Client: What stands out at this site on the putative TonB box-like protein?

Consultant: A tyrosine on one of its strands, which the starting nanobody meets with all three CDR loops. Every structure and outcome here is a computed prediction, untested by experiment.

Client: The target sequence is: MFYRHYKGNDYYVLGVVKQGVNPEKAKGYLSATHTETGHVQPVFLYENGFHANIDDSLILYIDTQGNYWLRPEEMFFEYVEVDGQSVRRFTPFNPRTMGGN

The starting nanobody, numbered sequentially along its chain, is: QVQLVESGGGLVQPGGSLRLSCVASGFTISDDMINWFRQAPGKEREFVAGVLLPFGYTYYADSVKGRFTVSRDDAKNTVYLQMNSLKPEDTGVYYCKRLQRGSLDTLWGQGTQVTVSS

In silico complex, binder last:
Amino acid sequence: MFYRHYKGNDYYVLGVVKQGVNPEKAKGYLSATHTETGHVQPVFLYENGFHANIDDSLILYIDTQGNYWLRPEEMFFEYVEVDGQSVRRFTPFNPRTMGGN
Amino acid sequence: QVQLVESGGGLVQPGGSLRLSCVASGFTISDDMINWFRQAPGKEREFVAGVLLPFGYTYYADSVKGRFTVSRDDAKNTVYLQMNSLKPEDTGVYYCKRLQRGSLDTLWGQGTQVTVSS
């Protein structure tokens, strides 16, 4: 699903990352940067989801340059204050009809 | 041609040791995960050990922890499986498997036979 950050950049959410790593179930992996720690870590690709060695519920998403990011789920969906207005940190959009231009 | 080639298998007595090699050609393994699997006759392939090369993380099945060690030689584009204190239940064909970064495409080697028997 496509999202627009309140500063104007566009992203695509791939999913929520589940806790726990079982290497025998992995089909591949991604390197993703955690937005809050700055650390790069592996995210394993399973047949039906994403798994990593994590302590928090993280959103996995990609920017327009092909970089993968991990952000705490609560933070991803929270509201922020911009010029006295409460706005979503990330707002979903449909690139065909609204904000994908 | 991209391929993985296992070697170093053989016949060994219980309590013995072997070192398997997984040599990659046609690509560089430095951004990959290389996993070892084994298959006994009439059984499904099972995970043995692996290394996520960019991060240096290693993983082991419970049945081999403390006996097997995965290592690498980047200059030779090779991953090793050091197998110590071998048991008859370690008998099987050993395969290495590539998991590529950013891809669901996988690659298997042809396998090397390990036989642990008196």

Where do they meet?

Consultant: That tyrosine is the target's Tyr29. The binder's Asp31 and Gly102 hydrogen-bond to it through their backbones, while Leu52 and Arg101 lie against it. Nearby, the binder covers the target's Pro42 and Phe44, with further contacts around Pro23, Lys27 and Leu45.

Client: All mutations are in the binder, and the reference is the best design so far. Would leucine 52 to glutamate with arginine 101 to serine outcompete the starting design?

Consultant: No, it is predicted to lose heavily. Leu52, in CDR2, rests on the target's Tyr29, Pro42 and Phe44, and Arg101, in CDR3, touches Tyr29. The mutant has no reliable pose. A charge on that nonpolar patch is plausibly costly, though either mutation could be responsible.

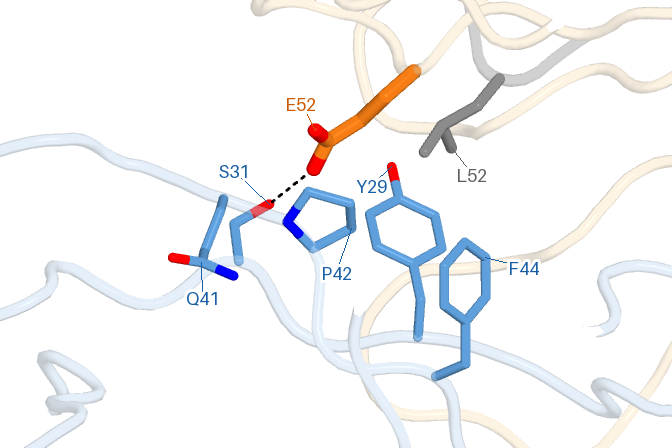
Leucine 52 to glutamate near the target's Tyr29, Pro42 and Phe44, with the old side chain gray, the new one orange and target residues blue. Dashes in these pictures mark polar contacts in a single prediction; some don't hold up in repeat predictions, and the text doesn't count them.

Client: True or false: aspartate 31 to serine with leucine 52 to glutamate is predicted to bind about as well as the reference.

Consultant: False; predicted binding is far worse, again without a dependable pose. Asp31, in CDR1, bonds to the target's Tyr29 through backbone, which serine could also supply. Suspicion therefore falls on Glu52, shared by both mutants, although it never appears alone.

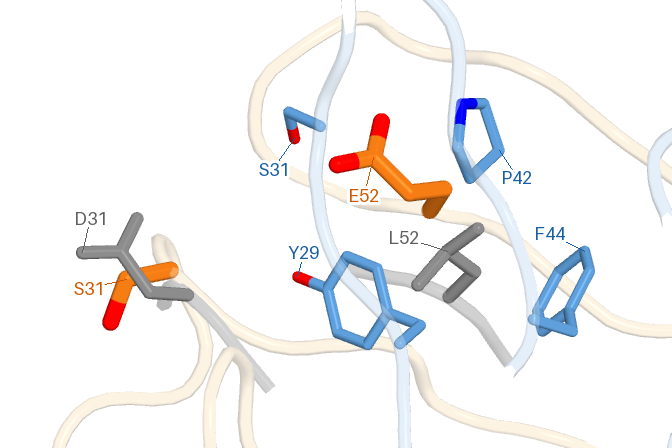
Leucine 52 to glutamate and aspartate 31 to serine, with the target's Tyr29, Pro42 and Phe44.

Client: Tell me if proline 54 to isoleucine with leucine 99 to serine compromises predicted binding.

Consultant: Yes, severely, in the prediction. Pro54, in CDR2, only grazes the target's Tyr29, while Leu99, in CDR3, covers Ala26, Lys27 and Gly28. The mutant's placement is uncertain. Serine offers much less nonpolar surface, and removing proline may loosen the loop.

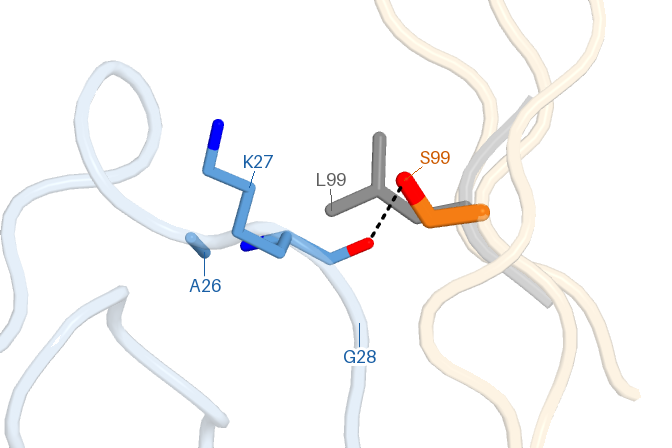
Leucine 99 to serine beside the target's Ala26, Lys27 and Gly28.

Client: Would phenylalanine 55 to glutamate with tyrosine 59 to tryptophan be preferred over the reference?

Consultant: No, the reference is expected to bind far better. In CDR2, Phe55 spans the target's Val40, Gln41 and Pro42, and Tyr59 meets Pro23. No convincing pose emerges. Glutamate may suit that stretch poorly, or tryptophan may be too bulky.

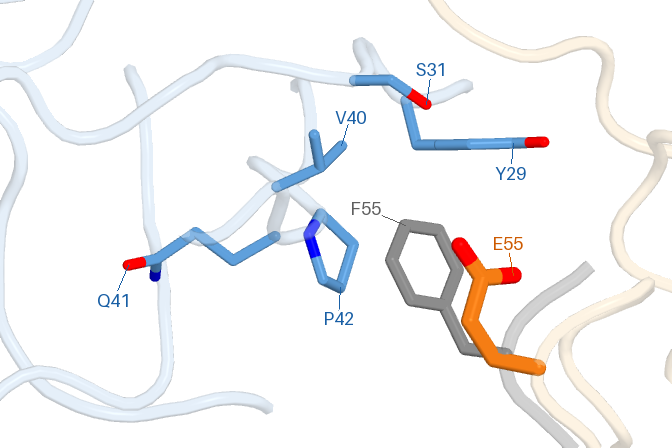
Phenylalanine 55 to glutamate, laid onto the earlier design's pose, near the target's Val40, Gln41 and Pro42.

Client: Would asparagine 35 to phenylalanine with lysine 97 to threonine be expected to raise or lower binding?

Consultant: It is predicted to lower it sharply, and the pose becomes uncertain. Asn35, in CDR1, just brushes the target's Pro23, and Lys97, at the base of CDR3, has no stable target contact. Those contacts don't explain the loss; the nanobody's own packing may be disturbed.

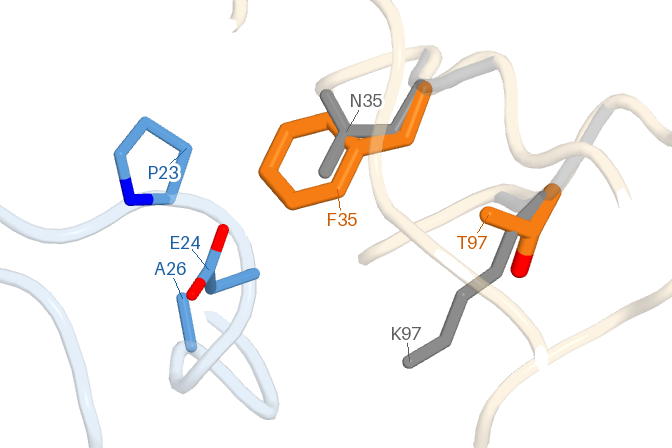
Asparagine 35 to phenylalanine and lysine 97 to threonine, laid onto the earlier design's pose, with the target's Pro23, Glu24 and Ala26.

Client: Would aspartate 31 to glutamate with leucine 99 to threonine help or hurt?

Consultant: Hurt, by prediction. Glu31 preserves the backbone bond to the target's Tyr29, but Thr99 reaches only Gly28, giving up Ala26 and Lys27. That suggests leucine's reach matters, though the mutations come together.

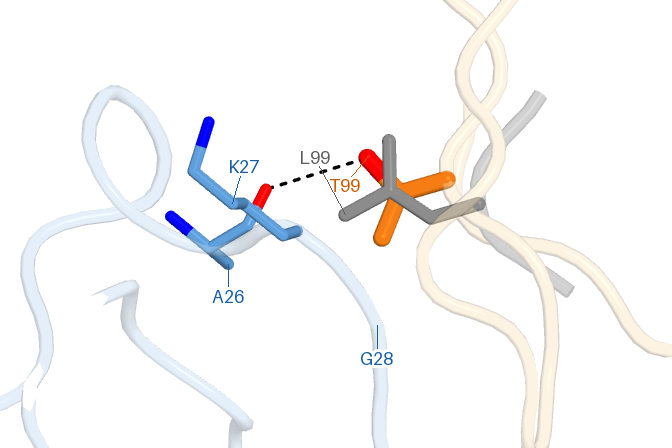
Leucine 99 to threonine beside the target's Ala26, Lys27 and Gly28.

Client: Would proline 54 to leucine with leucine 104 to proline outcompete the reference?

Consultant: No, the prediction is that it would lose. Leu104, in CDR3, sits against the target's Lys27 and Leu45, whereas Pro54 hardly touches Tyr29. The mutant cannot be placed with confidence. Removing one proline and adding another could reshape both loops.

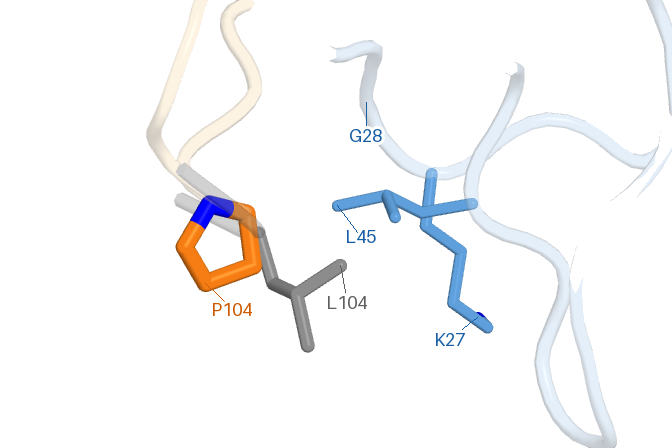
Leucine 104 to proline near the target's Lys27, Gly28 and Leu45.

Client: True or false: arginine 101 to phenylalanine leaves predicted binding about the same.

Consultant: False; computed binding is far worse. Arginine lies against the target's Tyr29, while phenylalanine yields no trustworthy pose. A ring might seem a natural partner for tyrosine, but perhaps this position needs a polar group or less bulk.

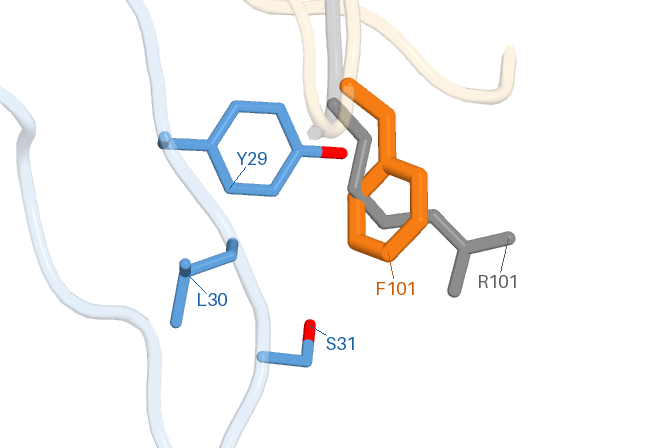
Arginine 101 to phenylalanine near the target's Tyr29, Leu30 and Ser31.

Client: Tell me if tyrosine 59 to phenylalanine with leucine 104 to tyrosine compromises modelled binding.

Consultant: It doesn't; predicted binding strengthens, and this mutant becomes the reference. Phe59 still meets the target's Pro23, and Tyr104 keeps Lys27 and Leu45. The binder's Gln100 also gains a backbone-to-backbone hydrogen bond with Tyr29. The larger residue at 104 may seat CDR3 better, but neither mutation is isolated.

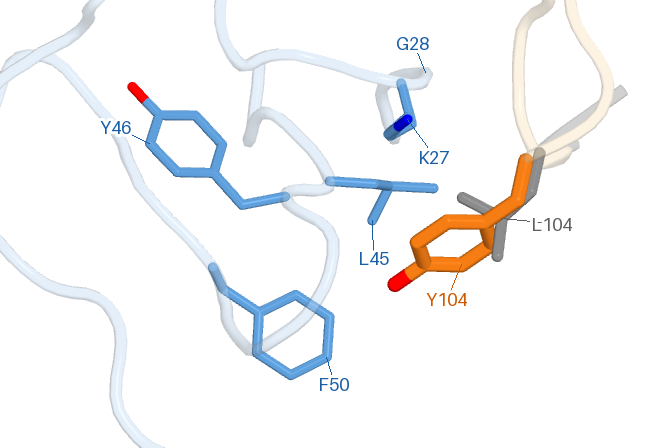
Leucine 104 to tyrosine among the target's Lys27, Leu45, Tyr46 and Phe50.

Client: Would aspartate 31 to glycine with tyrosine 104 to valine be preferred over this reference?

Consultant: No, the reference is predicted to bind better. Gly31 retains the backbone bond to the target's Tyr29. Val104 touches Lys27 but loses Leu45, and the binder's Gln100 bond disappears. Valine seems too short here, although glycine's flexibility could contribute.

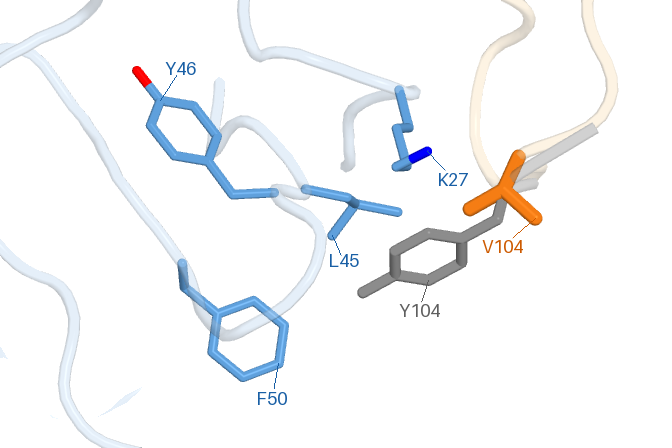
Tyrosine 104 to valine near the target's Lys27 and Leu45.

Client: Would arginine 101 to histidine be predicted to raise or lower binding?

Consultant: It is expected to raise it, so histidine joins the reference. Arginine touches only the target's Tyr29; histidine adds Leu30 and Ser31 and hydrogen-bonds to the Ser31 backbone. A compact ring that both packs and bonds seems to suit this strand, and phenylalanine cannot make that bond.

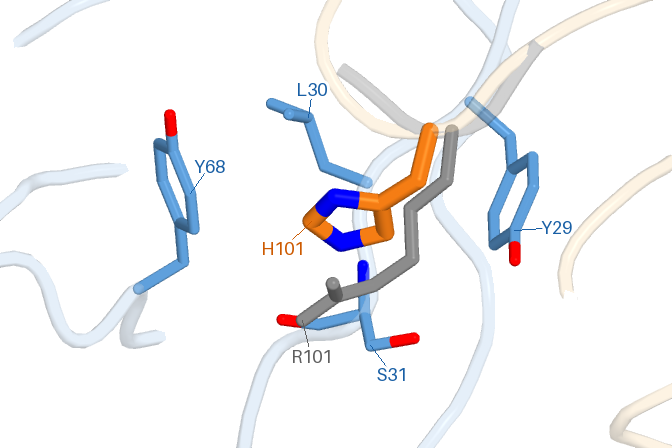
Arginine 101 to histidine with the target's Tyr29, Leu30, Ser31 and Tyr68.

Client: Would glutamine 100 to leucine with histidine 101 to glutamate help or hurt?

Consultant: Hurt greatly, in the modelling. Leu100 loses the backbone bond to the target's Tyr29 and only skims Gly28 and Tyr29. Glu101 keeps Tyr29 and bonds to both backbone and side chain of Ser31, but stops packing against Leu30 and Ser31. The binder's Thr106 also loses its contact with Lys27. An extra hydrogen bond apparently cannot offset these losses.

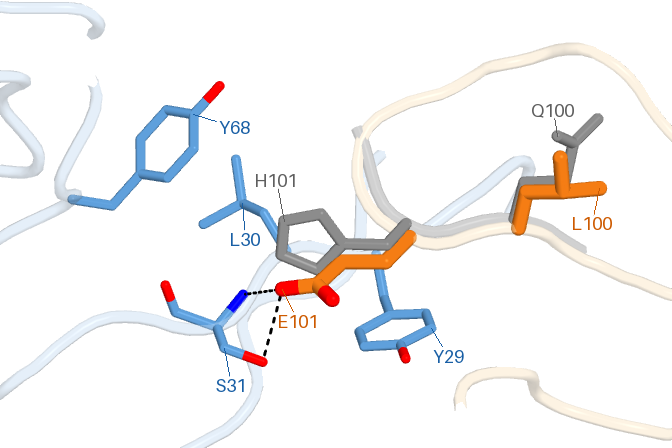
Histidine 101 to glutamate and glutamine 100 to leucine, with the target's Tyr29, Leu30 and Ser31.

Client: Would reverting phenylalanine 59 to tyrosine and histidine 101 to arginine outcompete the reference?

Consultant: No, it is expected to lose. In this reference Phe59 touches the target's Pro23 and Phe44; Tyr59 keeps only Pro23. Arg101 retreats to Tyr29 alone, without the Ser31 bond, and the binder's Gln100 bond goes too. That agrees with histidine's earlier advantage, though position 59 may contribute.

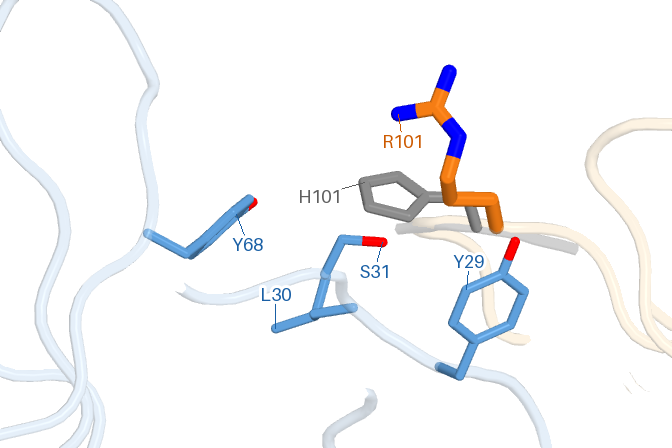
Histidine 101 to arginine near the target's Tyr29, Leu30 and Ser31.

Client: True or false: phenylalanine 59 to tyrosine with tyrosine 104 to arginine is expected to bind about as well as the reference.

Consultant: False; it is predicted to bind better, and both mutations carry forward. Here Tyr59 holds the target's Pro23 and Phe44. Arg104 keeps Lys27 and Leu45 and adds hydrogen bonds to the backbone of Tyr46 and Gly49. Its long stem can pack while its tip donates to carbonyls, a plausible but unisolated source of the gain.

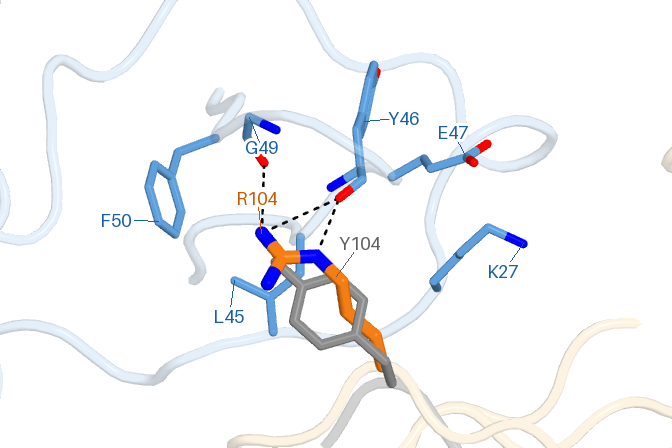
Tyrosine 104 to arginine with the target's Lys27, Leu45, Tyr46 and Gly49.

Client: Tell me if proline 54 to leucine, by itself, compromises computed binding.

Consultant: Yes, predicted binding falls steeply. Proline merely grazes the target's Tyr29, and leucine makes no lasting contact. So small a change in contact cannot explain this; proline may hold CDR2 in shape for its neighbours Leu52 and Phe55.

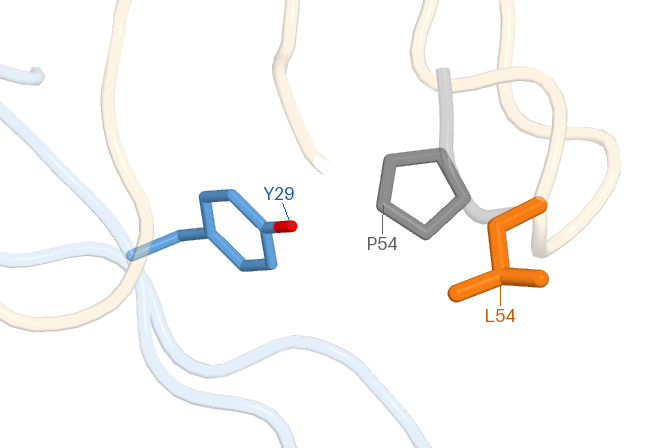
Proline 54 to leucine near the target's Tyr29.

Client: Would phenylalanine 55 to aspartate be preferred over the reference?

Consultant: No, the reference should bind better, by prediction. Phe55 covers the target's Ser31, Val40, Gln41 and Pro42; aspartate holds none of them. The binder's Phe47, Leu52 and Tyr57 lose Glu24, Tyr29 and Pro42 respectively. Its Met33 gains Tyr29, while Phe37 and Lys97 pick up Pro23, suggesting a shifted interface that doesn't make up for the ring.

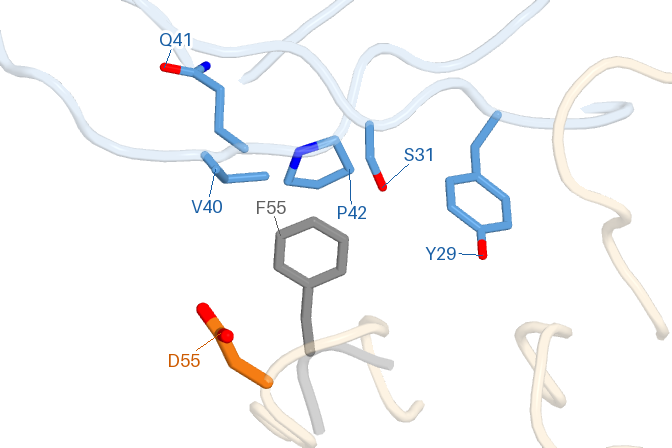
Phenylalanine 55 to aspartate near the target's Ser31, Val40, Gln41 and Pro42.

Client: Would isoleucine 29 to valine be expected to raise or lower binding?

Consultant: Lower it, the prediction says. Neither side chain at this CDR1 position contacts the target consistently, so the interface offers no explanation. Isoleucine may support the loop from within.

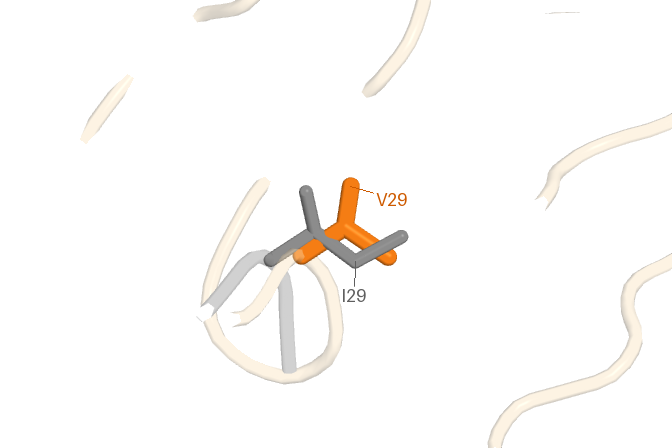
Isoleucine 29 to valine, with no target residue close enough to be drawn.

Client: Which design is best overall?

Consultant: The one differing from the start by arginine 101 to histidine and leucine 104 to arginine. Its predicted binding is far better, with moderate confidence in the interface. Its sequence is: QVQLVESGGGLVQPGGSLRLSCVASGFTISDDMINWFRQAPGKEREFVAGVLLPFGYTYYADSVKGRFTVSRDDAKNTVYLQMNSLKPEDTGVYYCKRLQHGSRDTLWGQGTQVTVSS

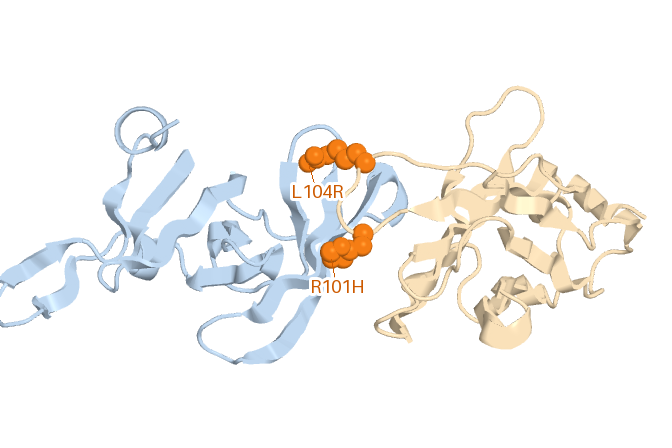
The whole final complex, target pale blue and binder pale orange, with side chains that differ from the start as orange spheres.

Client: What does this target want from a binder?

Consultant: The predictions favor backbone hydrogen bonds to the target's Tyr29, from binder positions 31, 100 and 102. At binder position 101 they favor histidine, which packs along that strand and bonds to the target's Ser31. At 104 they favor a long side chain reaching the target's Lys27 and Leu45, ideally arginine, which also bonds to the backbone of Tyr46 and Gly49.

They also favor nonpolar cover: the binder's Leu52 and Phe55 around the target's Pro42, Leu99 over Ala26 to Gly28, and tyrosine or phenylalanine at 59 against Pro23 and Phe44. They disfavor an acid at 55 and phenylalanine at 101. From paired mutations only, they also warn against an acid at 52 and small residues at 99 or 104. Finally, they favor keeping the binder's Pro54 and Ile29, which seem to matter despite little or no target contact.